# Varying a nanobody against a DUF1508 domain-containing protein

The target is a DUF1508 domain-containing protein from Alphaproteobacteria.

Target sequence: MDPSHGKRRVLHSLESAERDRCVDIFMRPDGSFGFEAYRKDGEDGRGWYAIGGFEGVRYTSRLEAVAAARANVGWVDWDRHREELQNS

Starting nanobody, numbered sequentially along the chain: QVQLQESGGGLVQAGGSLRLSCAASGRTSSIYAMGWFRQAPGKEREFVATIFTFLDETYYTDSVKGRFTISRDNAKNTVYLQMNSLKPDDTAVYYCAAAVNLLGTVSGPKIYNYWGQGTQVTVSS

Backbone model:
Amino acid sequence: MDPSHGKRRVLHSLESAERDRCVDIFMRPDGSFGFEAYRKDGEDGRGWYAIGGFEGVRYTSRLEAVAAARANVGWVDWDRHREELQNS
Amino acid sequence: QVQLQESGGGLVQAGGSLRLSCAASGRTSSIYAMGWFRQAPGKEREFVATIFTFLDETYYTDSVKGRFTISRDNAKNTVYLQMNSLKPDDTAVYYCAAAVNLLGTVSGPKIYNYWGQGTQVTVSS
């Protein structure tokens, strides 16, 4: 999450098998939902950089954002997370 | 490519029921949502209902909530629209639609990449 916004709440963070990428499903202060893909910066160790360009799309529910993330992020084992995603 | 084939349309009296089916074929593993739109003469195509293929979450336009139910049979790559308590205002051509990437509003037609030929539903008073 961008610290300058400060108010976005990450609901799920799912890593690639290599643990060098993740996708976040989040809720904005206005109640809309979104997702974004990130890659870890291994060179300076400062954290995650956005790589997907998805965060501009607004969804009306958490599960809609999850469905969209799954449709666009193929490097997450989505079936392993089914129970977590369904019950949150 | 994905092909969509609707069936189940017809003529029914107000208060009656119909069940529409949409069978998907081709590269169906690329589909992440399937849904229904309808278009009455002289009107824009309007969203009716959508179901997602991962967690089976459903969305409906307000005018059909409580009367229409969308469901899915994963084994057959088929979605259904059960339409109960039909009204003359439900008269339209009903189109099945499928979406690949879901990068936009589910009620908007632009996110749907594949469309069926349509099936006519006529509700007489």

All structures and binding effects described here are computed, not measured.

## 1. L55A and Y59F

With L55A and Y59F in CDR2, the nanobody's engagement with the target likely fades sharply. In the starting design, binder L55 rests against target L85 and Q86, and binder Y59 hydrogen-bonds to target S61. The variant has no reliable modelled pose. Alanine shortens a hydrophobic side chain and phenylalanine removes a hydroxyl, so either could be responsible. The starting design remains the current lead.

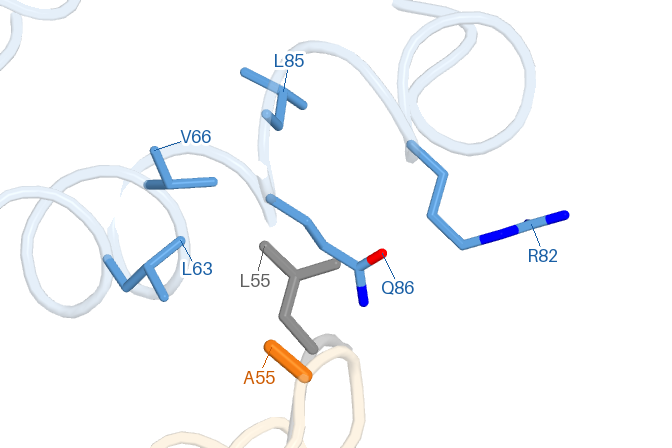
L55A near target L63, V66, R82, L85 and Q86, with the old side chain gray, the new one orange and target residues blue. Dashes in these pictures mark polar contacts in a single prediction; the description keeps to bonds found in a majority of the models.

## 2. L102W and L103D

A first look at the prediction for L102W with L103D: the pair seems to hurt binding badly. In the lead's CDR3, L102 touches target A67 and A68 and makes a backbone hydrogen bond to target Y59, while L103 nestles against target F35, F54 and N72. The variant cannot be placed with confidence and is dropped. Tryptophan may be too bulky, and a charged aspartate may suit the aromatic patch poorly.

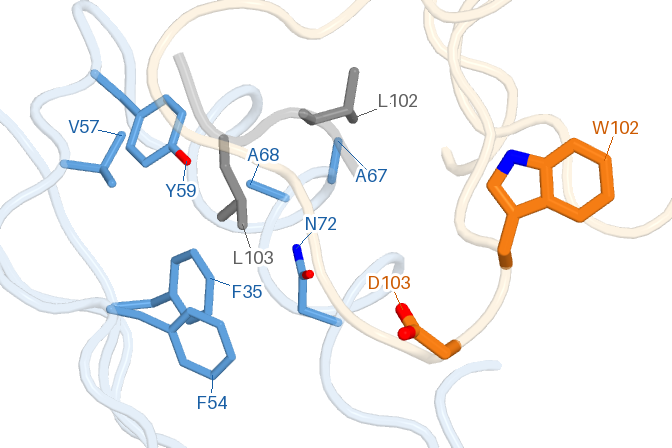
L102W and L103D laid onto the earlier pose, near target F35, F54, Y59, A67, A68 and N72.

## 3. L102T

In terms of predicted binding, L102T is a step backward from the current lead. Threonine holds none of leucine's contacts with target Y59, A67 and A68. Binder L103 gains target V57, but binder Y32 loses target R70, and binder N101 loses its backbone hydrogen bond to target N72. These wider losses suggest that the longer, nonpolar leucine helps seat the whole loop, and it stays.

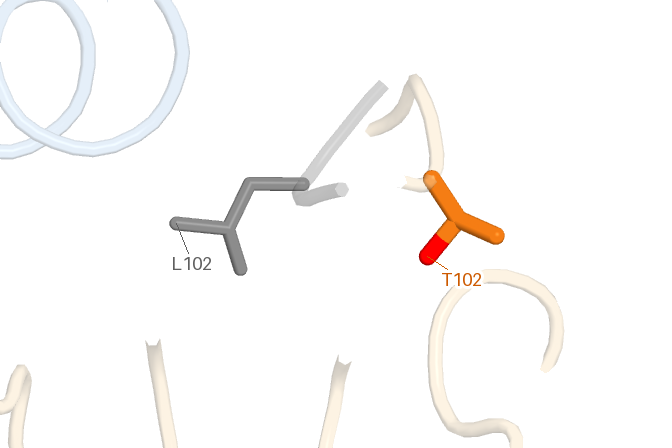
L102T, with the old binder laid onto the new pose and no target residue close enough to draw.

## 4. V100E and N101I

Introduce V100E and N101I into CDR3 and you get a steep decline in predicted binding. In the lead, V100 only grazes target A71, and the N101 backbone bonds to target N72. No dependable pose emerges for the variant, so neither mutation is kept. The new charge may be poorly accommodated, or the branched isoleucine may distort the backbone.

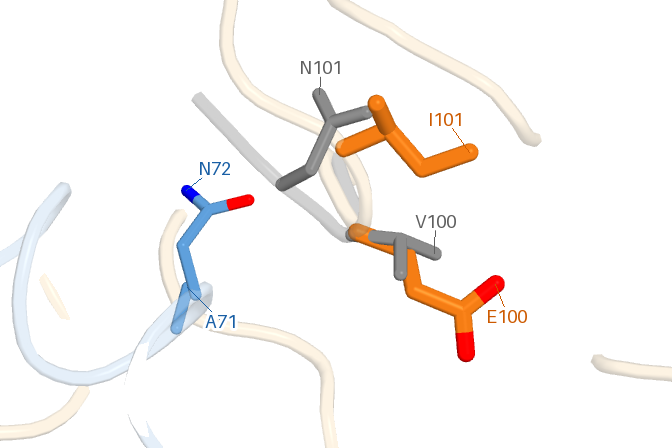
V100E and N101I beside target A71 and N72.

## 5. F52D and K110E

Together, F52D and K110E are predicted to be favorable for binding. In CDR2, F52 lies against target E64 and A67, whereas the smaller aspartate touches only A67. Binder Y59 also loses its bond to target S61. CDR3 position 110 has no lasting target contact as either lysine or glutamate.

The contacts do not explain the gain. Both mutations make the binder more negative, but neither can be credited separately. The variant becomes the current lead.

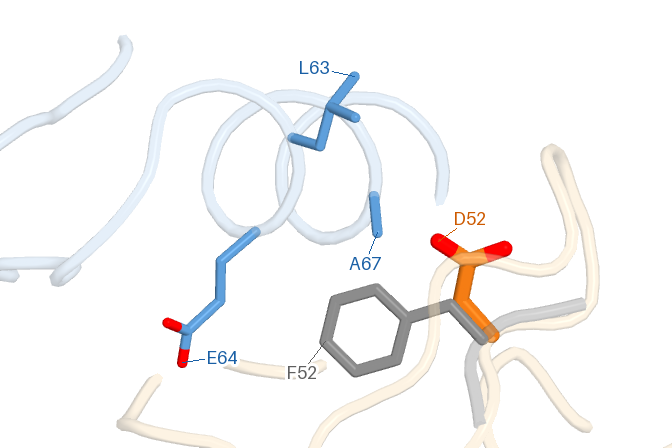
F52D beside target L63, E64 and A67.

## 6. F54M and N101D

Carrying F54M and N101D, the nanobody is expected to be a far weaker binder than the current lead. Binder F54, in CDR2, sits among target V66, R70, W78, R82 and L85, with a backbone hydrogen bond to R82. Binder N101 bonds to target N72. The variant finds no convincing pose and is set aside. Flexible methionine may replace a flat ring poorly, although the charge at 101 could also matter.

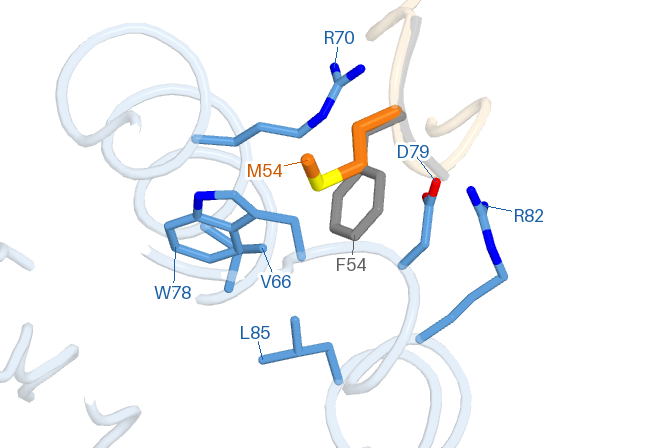
F54M laid onto the earlier pose, among target V66, R70, W78, D79, R82 and L85.

## 7. Y32N

The Y32N variant's modelled engagement with the target likely intensifies. In CDR1, tyrosine leans on target R70 and A71, while asparagine reaches only A71. A smaller polar residue may fit more easily beside this helix, but no new contact accounts for the improvement. Y32N joins F52D and K110E in the current lead.

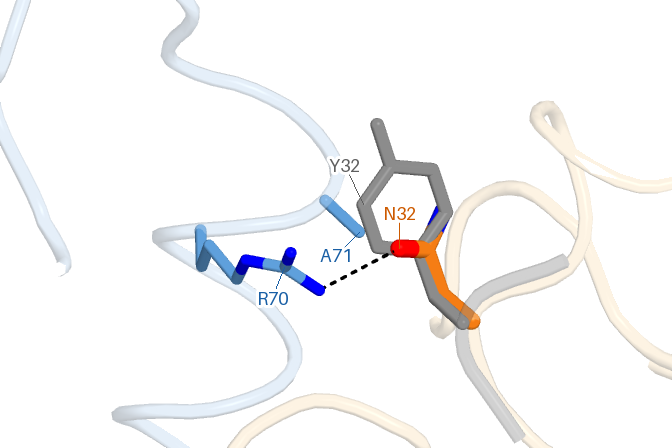
Y32N beside target R70 and A71.

## 8. G104F

A quick reading of G104F: it seems to hurt predicted binding severely. This CDR3 glycine brushes target V57, Y59 and E64, and with phenylalanine the binder has no trustworthy placement. Glycine takes up little room and allows backbone angles that other residues resist, so the loop may need either property. The lead keeps G104.

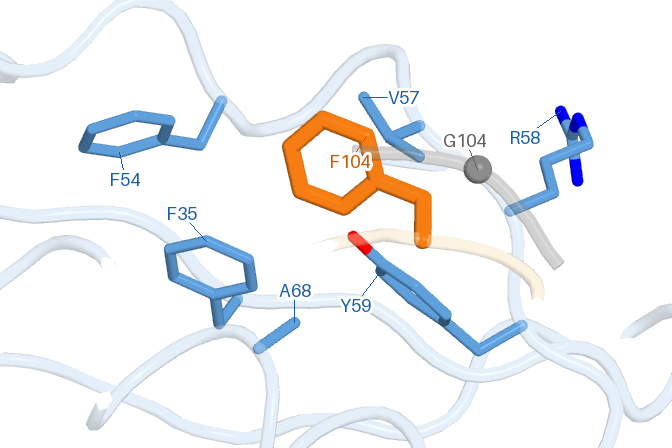
G104F laid onto the earlier pose, near target F35, F54, V57, R58, Y59 and A68.

## 9. F54L

For computed binding, F54L is a long step backward from the current lead. Of the five target residues that binder F54 touches, leucine retains only R70, and the backbone bond to target R82 disappears. This single mutation suggests that hydrophobic character alone is insufficient and that the site prefers a broad aromatic ring. Phenylalanine stays.

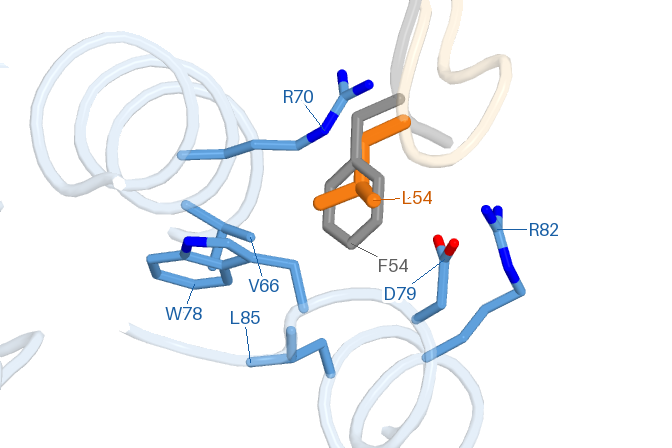
F54L with target V66, R70, W78, D79, R82 and L85.

## 10. N101H

Introduce N101H and you get essentially no shift in predicted binding. Histidine preserves the backbone hydrogen bond to target N72 and adds a second bond to that residue. An extra hydrogen bond may bring little because its polar groups must give up bonds to water. The lead retains N101.

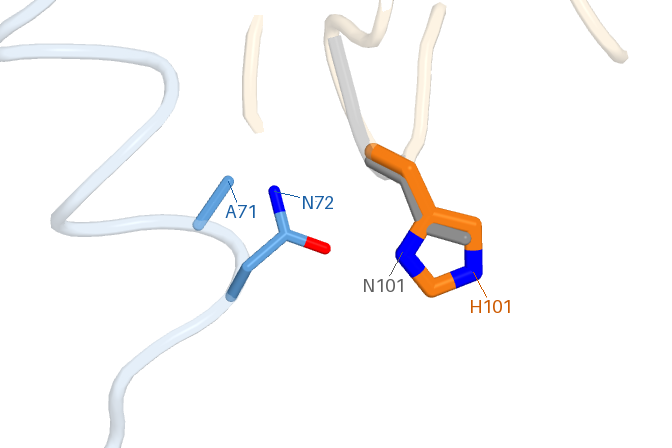
N101H beside target A71 and N72.

## 11. G104I

G104I is computed to be highly unfavorable for binding. Glycine's light contact with target V57, Y59 and E64 gives way to an uncertain pose, and the lead is unchanged. A branched aliphatic side chain thus fares poorly, as the aromatic one does, which points to limited space or backbone strain.

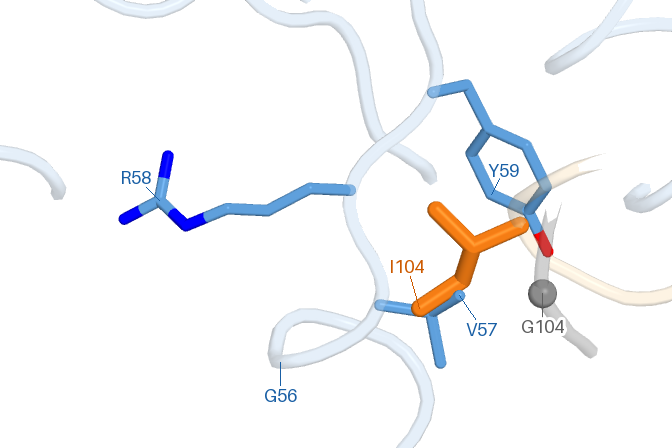
G104I laid onto the earlier pose, near target G56, V57, R58 and Y59.

## 12. I111V and N113D

Carrying I111V and N113D, the nanobody is predicted to bind about as well as the current lead. Neither CDR3 position holds a steady contact with the target before or after, which probably explains the tolerance. Binder L102 loses a contact with target A71 that the lead has by now, at no evident cost. The mutations are not carried forward.

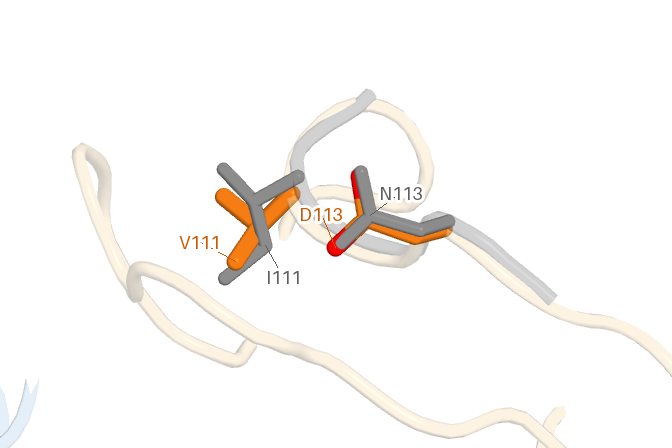
I111V and N113D, with no target residue close enough to draw.

## 13. L55Y and Y59W

With L55Y and Y59W, modelled engagement with the target likely fades. Binder Y55 keeps leucine's contacts with target L85 and Q86, adds V66 and R82, and forms hydrogen bonds with Q86 and the W78 backbone. The lead's Y59 now touches target E64 and bonds to its backbone; tryptophan touches target L63 and E64 but lacks that bond.

Meanwhile, binder F54 gains target D79 but loses V66 and L85. That disturbance, or the missing bond at position 59, may outweigh the new contacts. The lead stands.

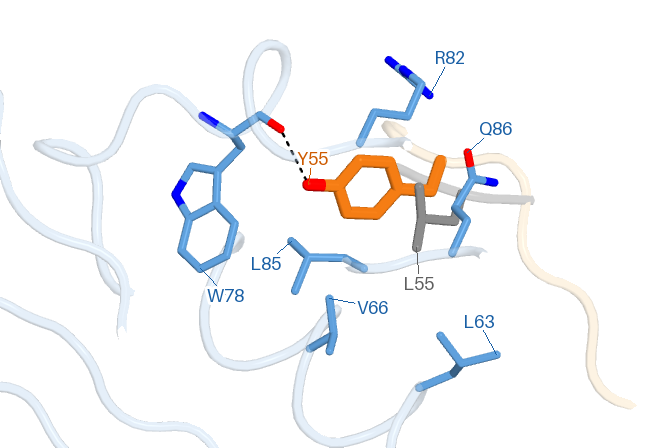
L55Y among target L63, V66, W78, R82, L85 and Q86.

## 14. L55Y and G104K

In brief, L55Y with G104K seems to hurt predicted binding greatly. In the lead, L55 meets target L85 and Q86, and G104 skims target V57, Y59 and E64. The variant yields no credible pose and is discarded. Earlier results at position 104 make the long, charged lysine a suspect, though tyrosine may contribute.

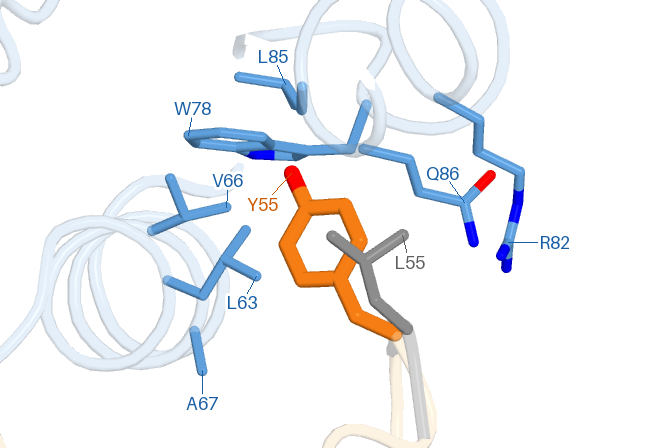
L55Y laid onto the earlier pose, near target L63, V66, A67, W78, R82, L85 and Q86.

## 15. F54I and T105S

In terms of expected binding, F54I with T105S falls far behind the current lead. Binder F54 occupies the site around target W78 and R82, and T105 in CDR3 hydrogen-bonds to target E64. The variant's pose is too uncertain to assign contacts. Serine retains a hydroxyl, so losing the ring is the likelier cause, as F54L also suggests, but the two effects are not separated. Neither mutation is kept.

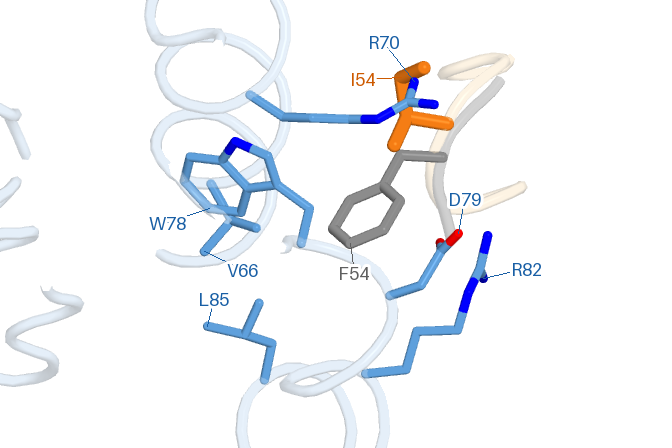
F54I laid onto the earlier pose, among target V66, R70, W78, D79, R82 and L85.

## 16. G104Y

Introduce G104Y and the result is a large decline in computed binding. Where glycine passes close to target V57, Y59 and E64, tyrosine leaves the binder without a well-defined pose. Its hydroxyl apparently cannot offset the cost of a large side chain here, and glycine stays.

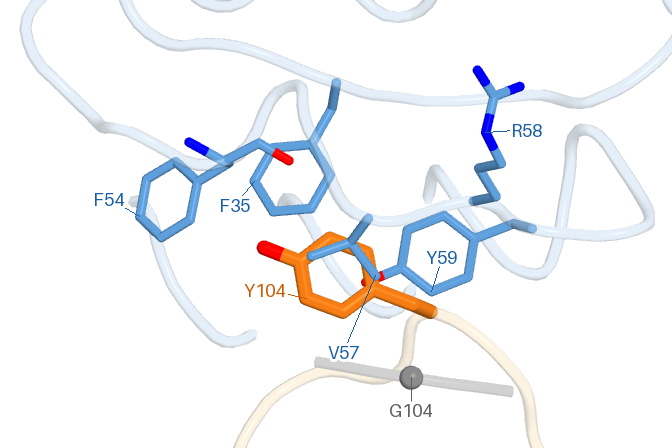
G104Y laid onto the earlier pose, near target F35, F54, V57, R58 and Y59.

## 17. L55Y

On its own, L55Y is predicted to be unfavorable for binding. Tyrosine gives up leucine's contact with target L85, touches target L63, V66, R82 and Q86, and bonds to the backbones of the last two. However, binder F54 also loses target L85, and binder Y59 loses its bond to the target E64 backbone. The larger residue seems to gain contacts at its neighbors' expense, and the lead keeps leucine.

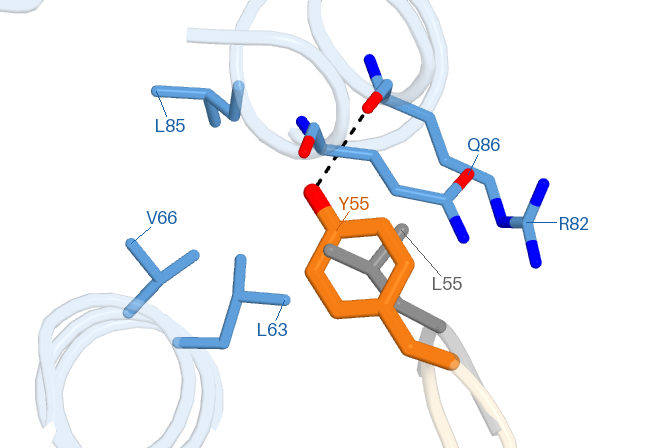
L55Y among target L63, V66, R82, L85 and Q86.

## The final design

The best design overall carries Y32N, F52D and K110E. It has a confidently modelled interface and is predicted to bind far better than the starting nanobody.

Final sequence: QVQLQESGGGLVQAGGSLRLSCAASGRTSSINAMGWFRQAPGKEREFVATIDTFLDETYYTDSVKGRFTISRDNAKNTVYLQMNSLKPDDTAVYYCAAAVNLLGTVSGPEIYNYWGQGTQVTVSS

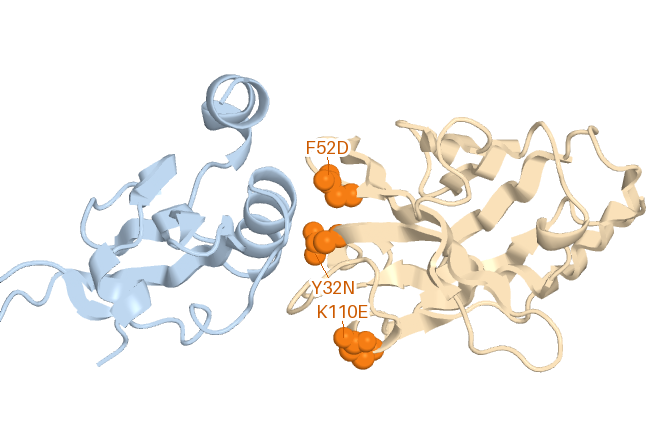
The whole final complex, with the target pale blue, the binder pale orange and the side chains changed by Y32N, F52D and K110E as orange spheres.

## What this target wants from a binder

The predictions favor two hydrophobic anchors. In CDR2, phenylalanine at 54 fits among the target's helical residues V66, R70, W78, R82 and L85, with leucine at 55 against target L85 and Q86. In CDR3, leucine at 102 covers target A67, A68 and A71, and leucine at 103 meets target F35, F54 and N72. Single mutations support the choices at 54, 55 and 102, while the case for 103 rests on its contacts and one paired change.

Hydrogen bonds surround these anchors. The backbones of binder N101 and L102 bond to target N72 and Y59 respectively, and binder Y59, T105 and V106 all bond to target E64. Position 101 accepts histidine about as well as asparagine.

The predicted gains come from outside the anchors: a small polar asparagine at 32, and the acidic pair D52 and E110 taken together. The predictions argue against large side chains in place of binder G104, aliphatic replacements for binder F54, threonine at 102 and tyrosine at 55. They favor keeping the anchors seated over adding contacts that disturb them.